The target was a helix-turn-helix transcriptional regulator from Gammaproteobacteria, possibly a single domain of the protein, and the binder was an antibody Fv.

Target sequence: MFSERLKKLRTEQGLTLEALAVKVDSTKSYIWELEKNNDKKPSADLVNKLAKELGTTVEYMLGADHDDKDMVFFREYKSLSDPTKKQLQGMLKVLRQGAKDDDSDS

Starting Fv: VH: QVQLRESGPGLVKPSQTLSLTCTVSGDSVTNDDYFWNWIRQRPGRGLEWIGYISHAGSTSYNPSLRSRIAISLETAKNQLSLRLSSVSAADTAIYYCARRKFIILGSSDAVAFDFWGQGTLVTVSS VL: DIQMTQSPSSLSASVGDRVTITCRASHNVEDEVNWYQQKPGKAPKLLIYAASYLQSGVPSRFSGSGSRTDFTLTISSLQPEDFAAYYCQQDELTPLTFGQGTRLEIK

Backbone model:
């Protein structure tokens, strides 16, 4: 569970093992071991750093049934350029307008 | 050139401890790119992973054998070892040591057993 | 534990034939599958890693493909020296596990 979630979150963000290890003050080898061995128990400090860096919660990484999908979206939104953010805001406005029209017709 | 060689007694009595050594030449057991593994092949059976030890001494063991396994490094001799306690006839096998190496593939890393020892037969018999 | 199931358990083929061996994982293993060749009395030898990458020194007639749960090893033109047992192995999650093996006999 932890191993699969760690690997999934890291690779989705395009982070190498080395890059993630540097960001959380660990080693490439130890991050790899965590991704391959569910029964390895990282320190609470490391789990906190991993959750922060990967934009998730400690609870999710440790086996909670759901991910905070709004936090994942918010992290991705924050990383966008200002022109792209404005484009997304405009797209959301159009989608909200369409959803209201559909509900009115029903 | 990297070579791995297993050594140890070929015959072990039931309930005793099986002890094997793998001597590595052409590379260091402390090289941080590698994980050092034990794998066995029982007669008429496929390959079974026993466990590994990292360059830094961190271990991982097959849960089916975990209570009976100890893998260690002897860095001064460039060796790794396997101890398997309380053996029975079911532990009769060819035992291999193998190197598991990182292979960089962009943001993903692959690992594979790229070098194997020749294997040593251990028979558990009265 | 992730179980690896190979098919077929054995096969016979003639020199020059195209041979395909399959491996199915019980869980998603992404591309973390390796293939090994083991000749009688010898240690296994790495052929393919990460599902599709050819190990250095391995003849190009060997290839691998697949992802997630279904993987294949292909020999495009079988040679007499290809008589051996073949094993897939998942490296996604410990305990590391191997398929039960495929014995290839040359007619």
């Amino acid at each position: 569970m932890f191993s699969e979630r760690l690997k999934k979150l890291r690779t989705e963000q395009g982070l190498t093992l080395e890059a993630l290890a540097v960001k959380v003050d660990s080693t490439k080898s130890y991050i790899w071991e965590l991704e391959k061995n569910n029964d390895k128990k990282p320190s609470a400090d490391l789990v906190n750093k991993l959750a922060k860096e990967l934009g998730t919660t400690v609870e999710y990484m440790l086996g909670a049934d759901h991910d905070d999908k709004d936090m994942v979206f918010f992290r991705e939104y924050k990383s966008l350029s200002d022109p792209t953010k404005k484009q997304l805001q405009g797209m959301l406005k159009v989608l909200r307008q369409g959803a209201k029209d559909d509900d009115s017709d029903s | 050139q990297v070579q791995l060689r297993e050594s140890g007694p070929g015959l072990v009595k039931p309930s005793q401890t099986l002890s094997l050594t793998c001597t590595v030449s052409g590379d260091s057991v402390t090289n941080d790119d590698y994980f050092w593994n034990w794998i066995r092949q029982r007669p008429g059976r496929g390959l079974e992973w026993i466990g590994y030890i990292s360059h830094a001494g961190s271990t991982s063991y097959n849960p089916s054998l975990r209570s009976r396994i100890a893998i260690s490094l002897e860095t001064a001799k460039n060796q790794l070892s396997l101890r398997l306690s309380s053996v029975s006839a079911a532990d009769t096998a060819i035992y291999y040591c193998a190197r598991r190496k990182f292979i960089i593939l962009g943001s993903s890393d692959a690992v594979a057993f790229d070098f194997w020892g020749q294997g040593t037969l251990v028979t558990v018999s009265s | 534990d992730i179980q690896m199931t190979q098919s077929p358990s054995s096969l016979s083929a003639s020199v020059g034939d195209r041979v395909t061996i399959t491996c199915r994982a019980s869980h998603n293993v992404e591309d973390e599958v390796n293939w090994y060749q083991q000749k009688p009395g010898k240690a296994p030898k790495l052929l393919i890693y990460a599902a599709s990458y050819l190990q250095s020194g391995v003849p190009s007639r060997f290839s691998g493909s697949g992802s997630r749960t279904d993987f294949t090893l292909t020999i495009s033109s079988l040679q007499p020296e290809d008589f051996a047992a073949y094993y897939c192995q998942q490296d996604e999650l410990t305990p590391l596990t191997f398929g039960q093996g495929t014995r290839l006999e040359i007619k």

The site comprised helical residues, including Lys7, Lys28, Trp32, Glu33 and Lys36, and loop residues such as Asn37, Asp39 and Lys40. Antibody residues carry the prefix H: (heavy) or L: (light) and are numbered sequentially along each chain; target residues have no prefix. All structures and binding outcomes were computed rather than measured. Each variant was built on and compared with the running best, initially the starting Fv.

## Variant 1

L:T94R replaced a CDR-L3 threonine that hydrogen-bonded to the Lys36 backbone and to Asn37, against which it also packed. Predicted affinity was far lower, and the starting Fv was retained. No reliable pose emerged. A long, positive side chain probably fitted poorly in this close contact beside a lysine.

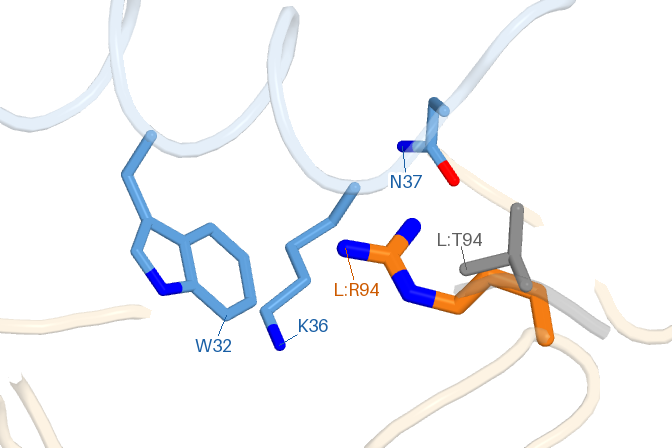
L:T94R near Trp32, Lys36 and Asn37, with the old side chain gray, the new one orange and target residues blue. Only one of the repeated predictions is pictured each time, with dashes for its possible hydrogen bonds; the description keeps to bonds found in a majority of the models.

## Variant 2

In H:S60R + H:S107G + H:D109G + L:L93F, the original H:Ser60 hydrogen-bonded to Asn37, while H:Ser107, H:Asp109 and L:Leu93 packed against Gly14, Leu17 and Lys36, respectively. The variant was predicted to bind far worse and was discarded. The complex could not be modelled with confidence. Crowding near Asn37 or a glycine-loosened CDR-H3 may have contributed, but no replacement could be singled out.

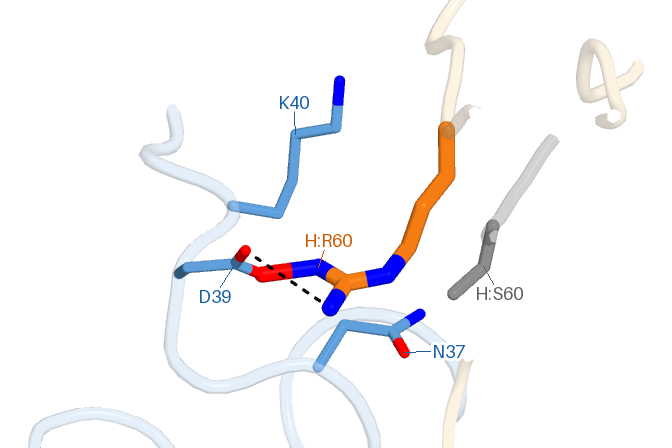
H:S60R with Asn37, Asp39 and Lys40.

## Variant 3

H:S54K changed a CDR-H2 serine that only grazed Glu33. Predicted affinity fell, leaving the running best unchanged. Although lysine could in principle pair with Glu33, no dependable pose was found. The position may not accommodate such a long, charged side chain.

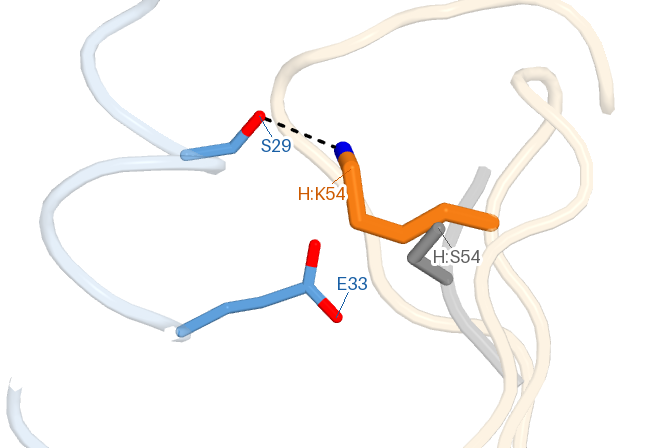
H:S54K beside Ser29 and Glu33.

## Variant 4

L:E92Y replaced a CDR-L3 glutamate that formed a salt bridge with Lys7. This variant was predicted to bind better and became the running best. The tyrosine only brushed Glu4, Lys7, Glu35 and Lys36, but L:Glu30 now paired with Lys7, L:Leu93 packed against Glu4, and H:Asp32 made a backbone hydrogen bond to Ser29. Removing a negative charge near Glu4 and Glu35 may have let the interface settle while another acid served Lys7.

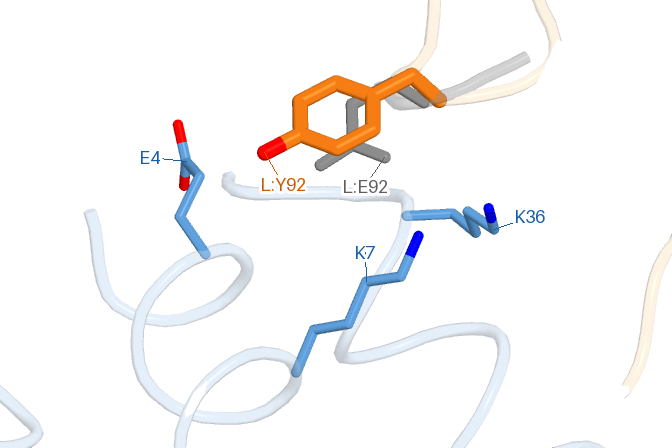
L:E92Y with Glu4, Lys7 and Lys36.

## Variant 5

H:D32T + H:S107Q + L:D91Y + L:Y92G altered the backbone hydrogen-bond partners of Ser29 (H:Asp32) and Lys36 (L:Asp91), along with H:Ser107, which skimmed Thr16, and the lightly engaged L:Tyr92. Predicted affinity dropped sharply, and the set was not kept. No trustworthy pose was obtained. Adding a ring and a glycine side by side might have distorted CDR-L3, although the individual effects were not separable.

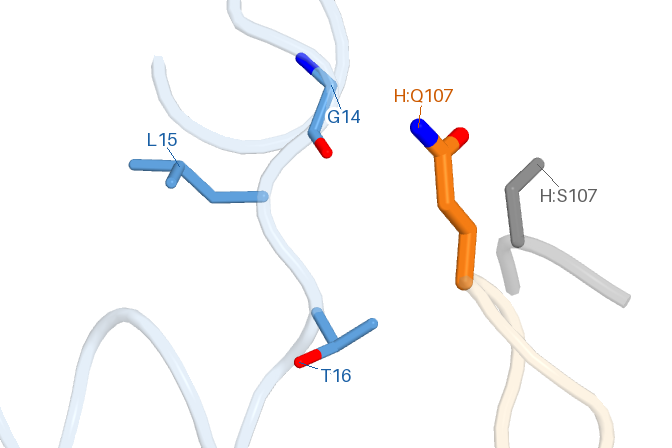
H:S107Q near Gly14, Leu15 and Thr16.

## Variant 6

L:D91N neutralized the aspartate that made a backbone hydrogen bond to Lys36. Predicted affinity was essentially unchanged, so the running best stood. The similarly shaped asparagine kept the bond, suggesting that this contact did not need the charge.

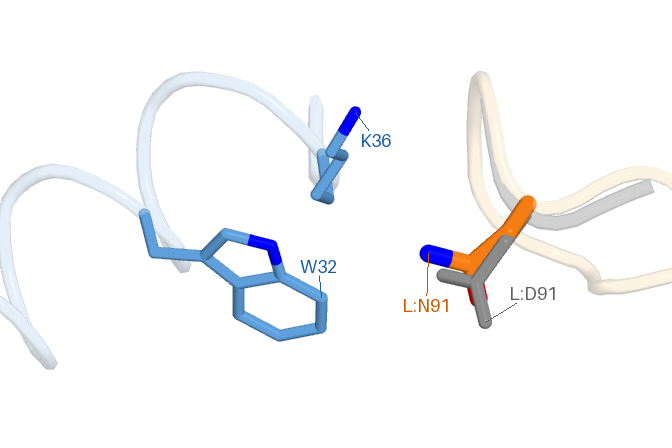
L:D91N with Trp32 and Lys36.

## Variant 7

H:V111I enlarged a CDR-H3 valine that packed against Trp32. The variant was predicted to bind about equally well and was not adopted. Isoleucine also lay against Trp32, while the bond from H:Asp32 to Ser29 disappeared. The extra carbon apparently offered no net benefit.

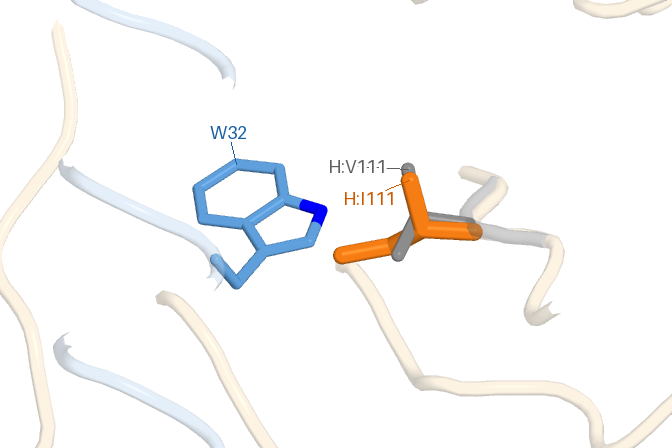
H:V111I beside Trp32.

## Variant 8

L:L96F replaced a CDR-L3 leucine that had no persistent target contact. Predicted affinity was higher, and the replacement was carried forward. Phenylalanine packed against Trp32 and Lys36, and L:Thr94 gained packing with Lys36, although H:Arg100 largely lost its contact with Trp32. The larger ring probably filled space that leucine could not reach, between the indole and the lysine's hydrocarbon stem.

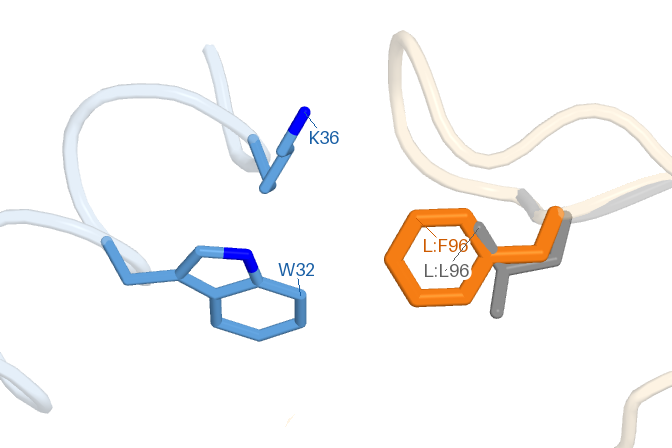
L:L96F with Trp32 and Lys36.

## Variant 9

Before H:S58N + H:R100M + L:E30D + L:D91N, H:Ser58 hydrogen-bonded to Glu33 and Lys40, and H:Arg100 scarcely reached Trp32. L:Glu30 paired with Lys7, and L:Asp91 made its backbone bond to Lys36. The combination was predicted to bind better, and all four replacements entered the running best.

H:Asn58 bonded only to Glu33, H:Met100 packed against Trp32, and both light-chain contacts persisted. A salt bridge from H:Asp33 to Lys28 was lost, as was packing of H:Phe102 against Leu17 and L:Phe96 against Lys36. Nonpolar methionine plausibly suited the indole, but the gain could not be assigned to one replacement; L:D91N alone had made little difference.

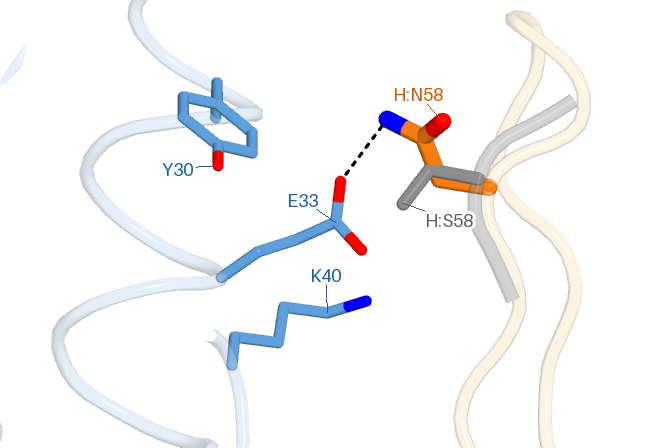
H:S58N with Tyr30, Glu33 and Lys40.

## Variant 10

H:S54H revisited the serine at the margin of Glu33. Predicted affinity stayed about level, and serine was retained. Histidine packed against Ser29, and H:Asn58 gained packing with Glu33. Unlike lysine, this more compact, mostly neutral side chain was tolerated, though its peripheral contact seemed to add little.

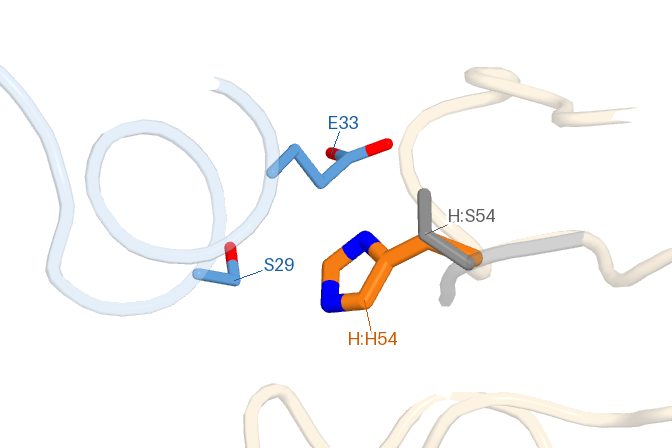
H:S54H near Ser29 and Glu33.

## Variant 11

H:S107R changed a CDR-H3 serine that lay loosely against Arg10, Gly14, Leu15 and Thr16. The variant was predicted to bind much as before and was set aside. Arginine packed against Gly14 but formed no salt bridge, consistent with an exposed position that contributed little.

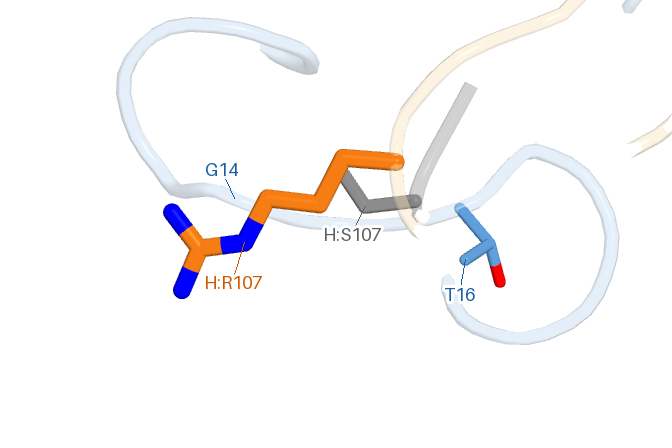
H:S107R with Gly14 and Thr16.

## Variant 12

H:H55Y replaced a CDR-H2 histidine in faint contact with Ser29. There was no appreciable change in predicted affinity, and histidine stayed. Tyrosine only grazed Thr27 and Ser29, so either ring probably sat too far out to matter.

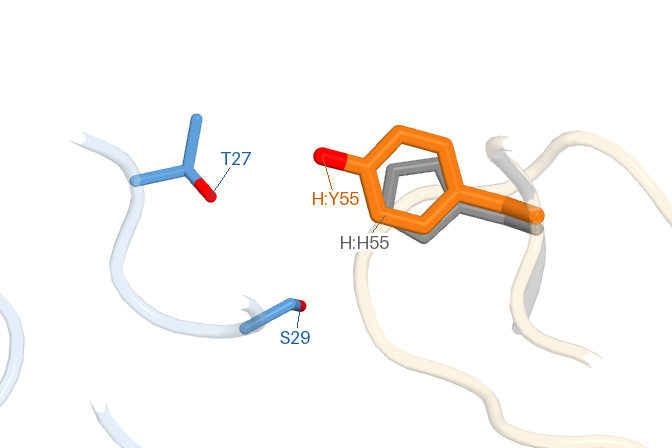
H:H55Y near Thr27 and Ser29.

## Variant 13

H:N58V replaced the asparagine that hydrogen-bonded to Glu33. The resulting Fv was predicted to bind worse and was rejected. Valine packed against Glu33 without bonding to it. A nonpolar group likely suited the carboxylate less well than the hydrogen-bond donors of serine or asparagine.

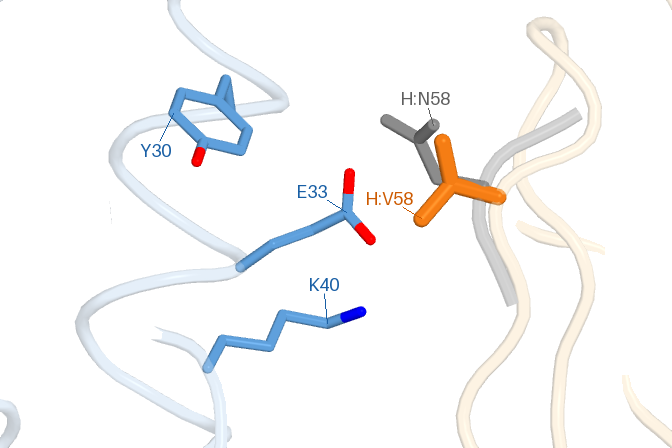
H:N58V with Tyr30, Glu33 and Lys40.

## Variant 14

L:F96Y added a hydroxyl to the ring that packed against Trp32. Predicted affinity was far lower, so phenylalanine remained. Tyrosine made only glancing contact with Trp32 and Lys36, and packing was lost between H:Phe102 and Lys28 and between L:Thr94 and Lys36. The hydroxyl probably found neither room nor a partner, disturbing neighboring contacts.

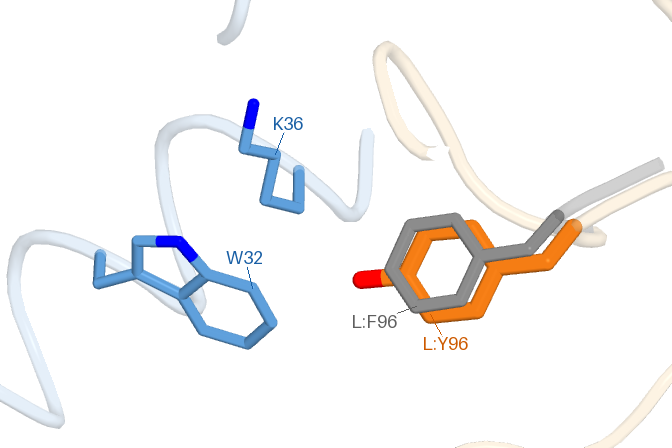
L:F96Y beside Trp32 and Lys36.

## Variant 15

In H:F35V + H:S54T + L:Y92Q + L:T94A, the original H:Phe35 packed against Ser29, Trp32 and Glu33, H:Ser54 grazed Glu33, and L:Tyr92 rested on Glu4. L:Thr94 packed against and hydrogen-bonded to Lys36 and Asn37. Predicted affinity was comparable, and the running best was kept.

H:Val35 touched only Trp32, and L:Ala94 retained only the backbone-to-backbone bond with Lys36, while L:Leu93 left Glu4. However, H:Thr54 and H:Asn58 packed against Glu33, L:Gln92 hydrogen-bonded to Lys7, and the contacts of H:Asp33 with Lys28 and H:Phe102 with Leu17 returned. Gains may have offset losses. Tolerance of alanine in this combination suggested that arginine's bulk or charge, more than loss of the threonine hydroxyl, had hurt variant 1.

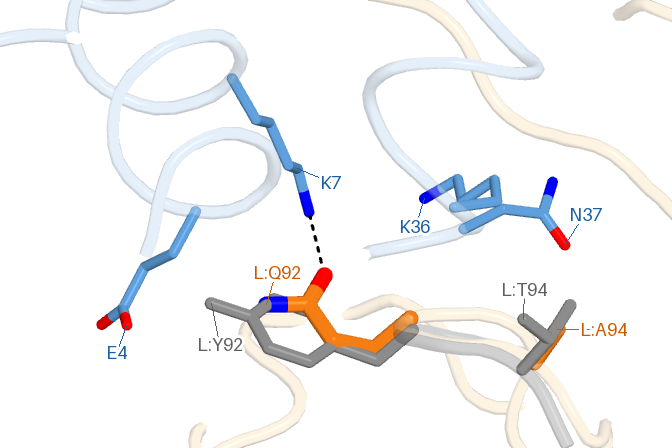
L:T94A and L:Y92Q with Glu4, Lys7, Lys36 and Asn37.

## Final design and target preferences

The overall best was variant 9, which carried H:S58N + H:R100M + L:E30D + L:D91N + L:E92Y + L:L96F. It was predicted to bind far better than the starting Fv, with a confidently modelled interface.

Final Fv: VH: QVQLRESGPGLVKPSQTLSLTCTVSGDSVTNDDYFWNWIRQRPGRGLEWIGYISHAGNTSYNPSLRSRIAISLETAKNQLSLRLSSVSAADTAIYYCARMKFIILGSSDAVAFDFWGQGTLVTVSS VL: DIQMTQSPSSLSASVGDRVTITCRASHNVDDEVNWYQQKPGKAPKLLIYAASYLQSGVPSRFSGSGSRTDFTLTISSLQPEDFAAYYCQQNYLTPFTFGQGTRLEIK

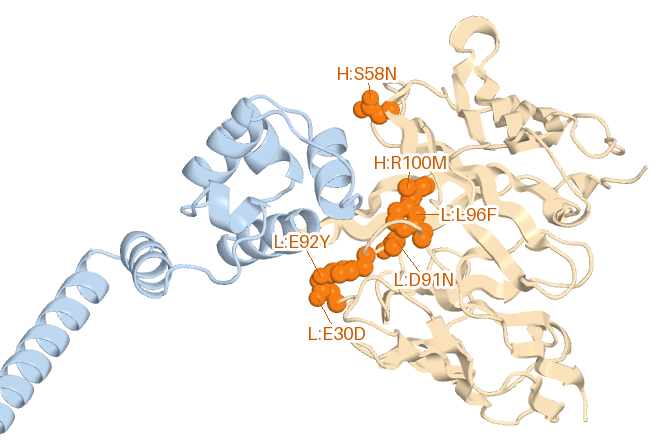
The final complex, with the target pale blue, the binder pale orange and side chains that differ from the start as orange spheres.

The predictions favored a largely nonpolar cluster around Trp32, formed by H:Phe35, H:Tyr52, H:Met100, H:Phe102, H:Val111 and L:Phe96. Phenylalanine was preferred at L:96, whereas isoleucine served as well as valine at H:111.

Around this cluster, the models favored polar partners: H:Tyr52 and H:Asn58 for Glu33, H:Tyr52 and H:Ser60 for Asn37, and backbone hydrogen bonds to Lys36 from L:Asn91 and a small residue at L:94, and to Lys40 from H:Thr59. Salt bridges joined L:Asp30 to Lys7, L:Glu32 to Lys7 and Lys36, H:Asp109 to Lys28, and framework H:Arg66 to Asp39. At L:92, near Glu4, neutral tyrosine was preferred to glutamate.

The predictions argued against tyrosine at L:96, arginine at L:94, lysine at H:54 and valine at H:58. Larger side chains at the peripheral positions H:55 and H:107 brought no predicted gain.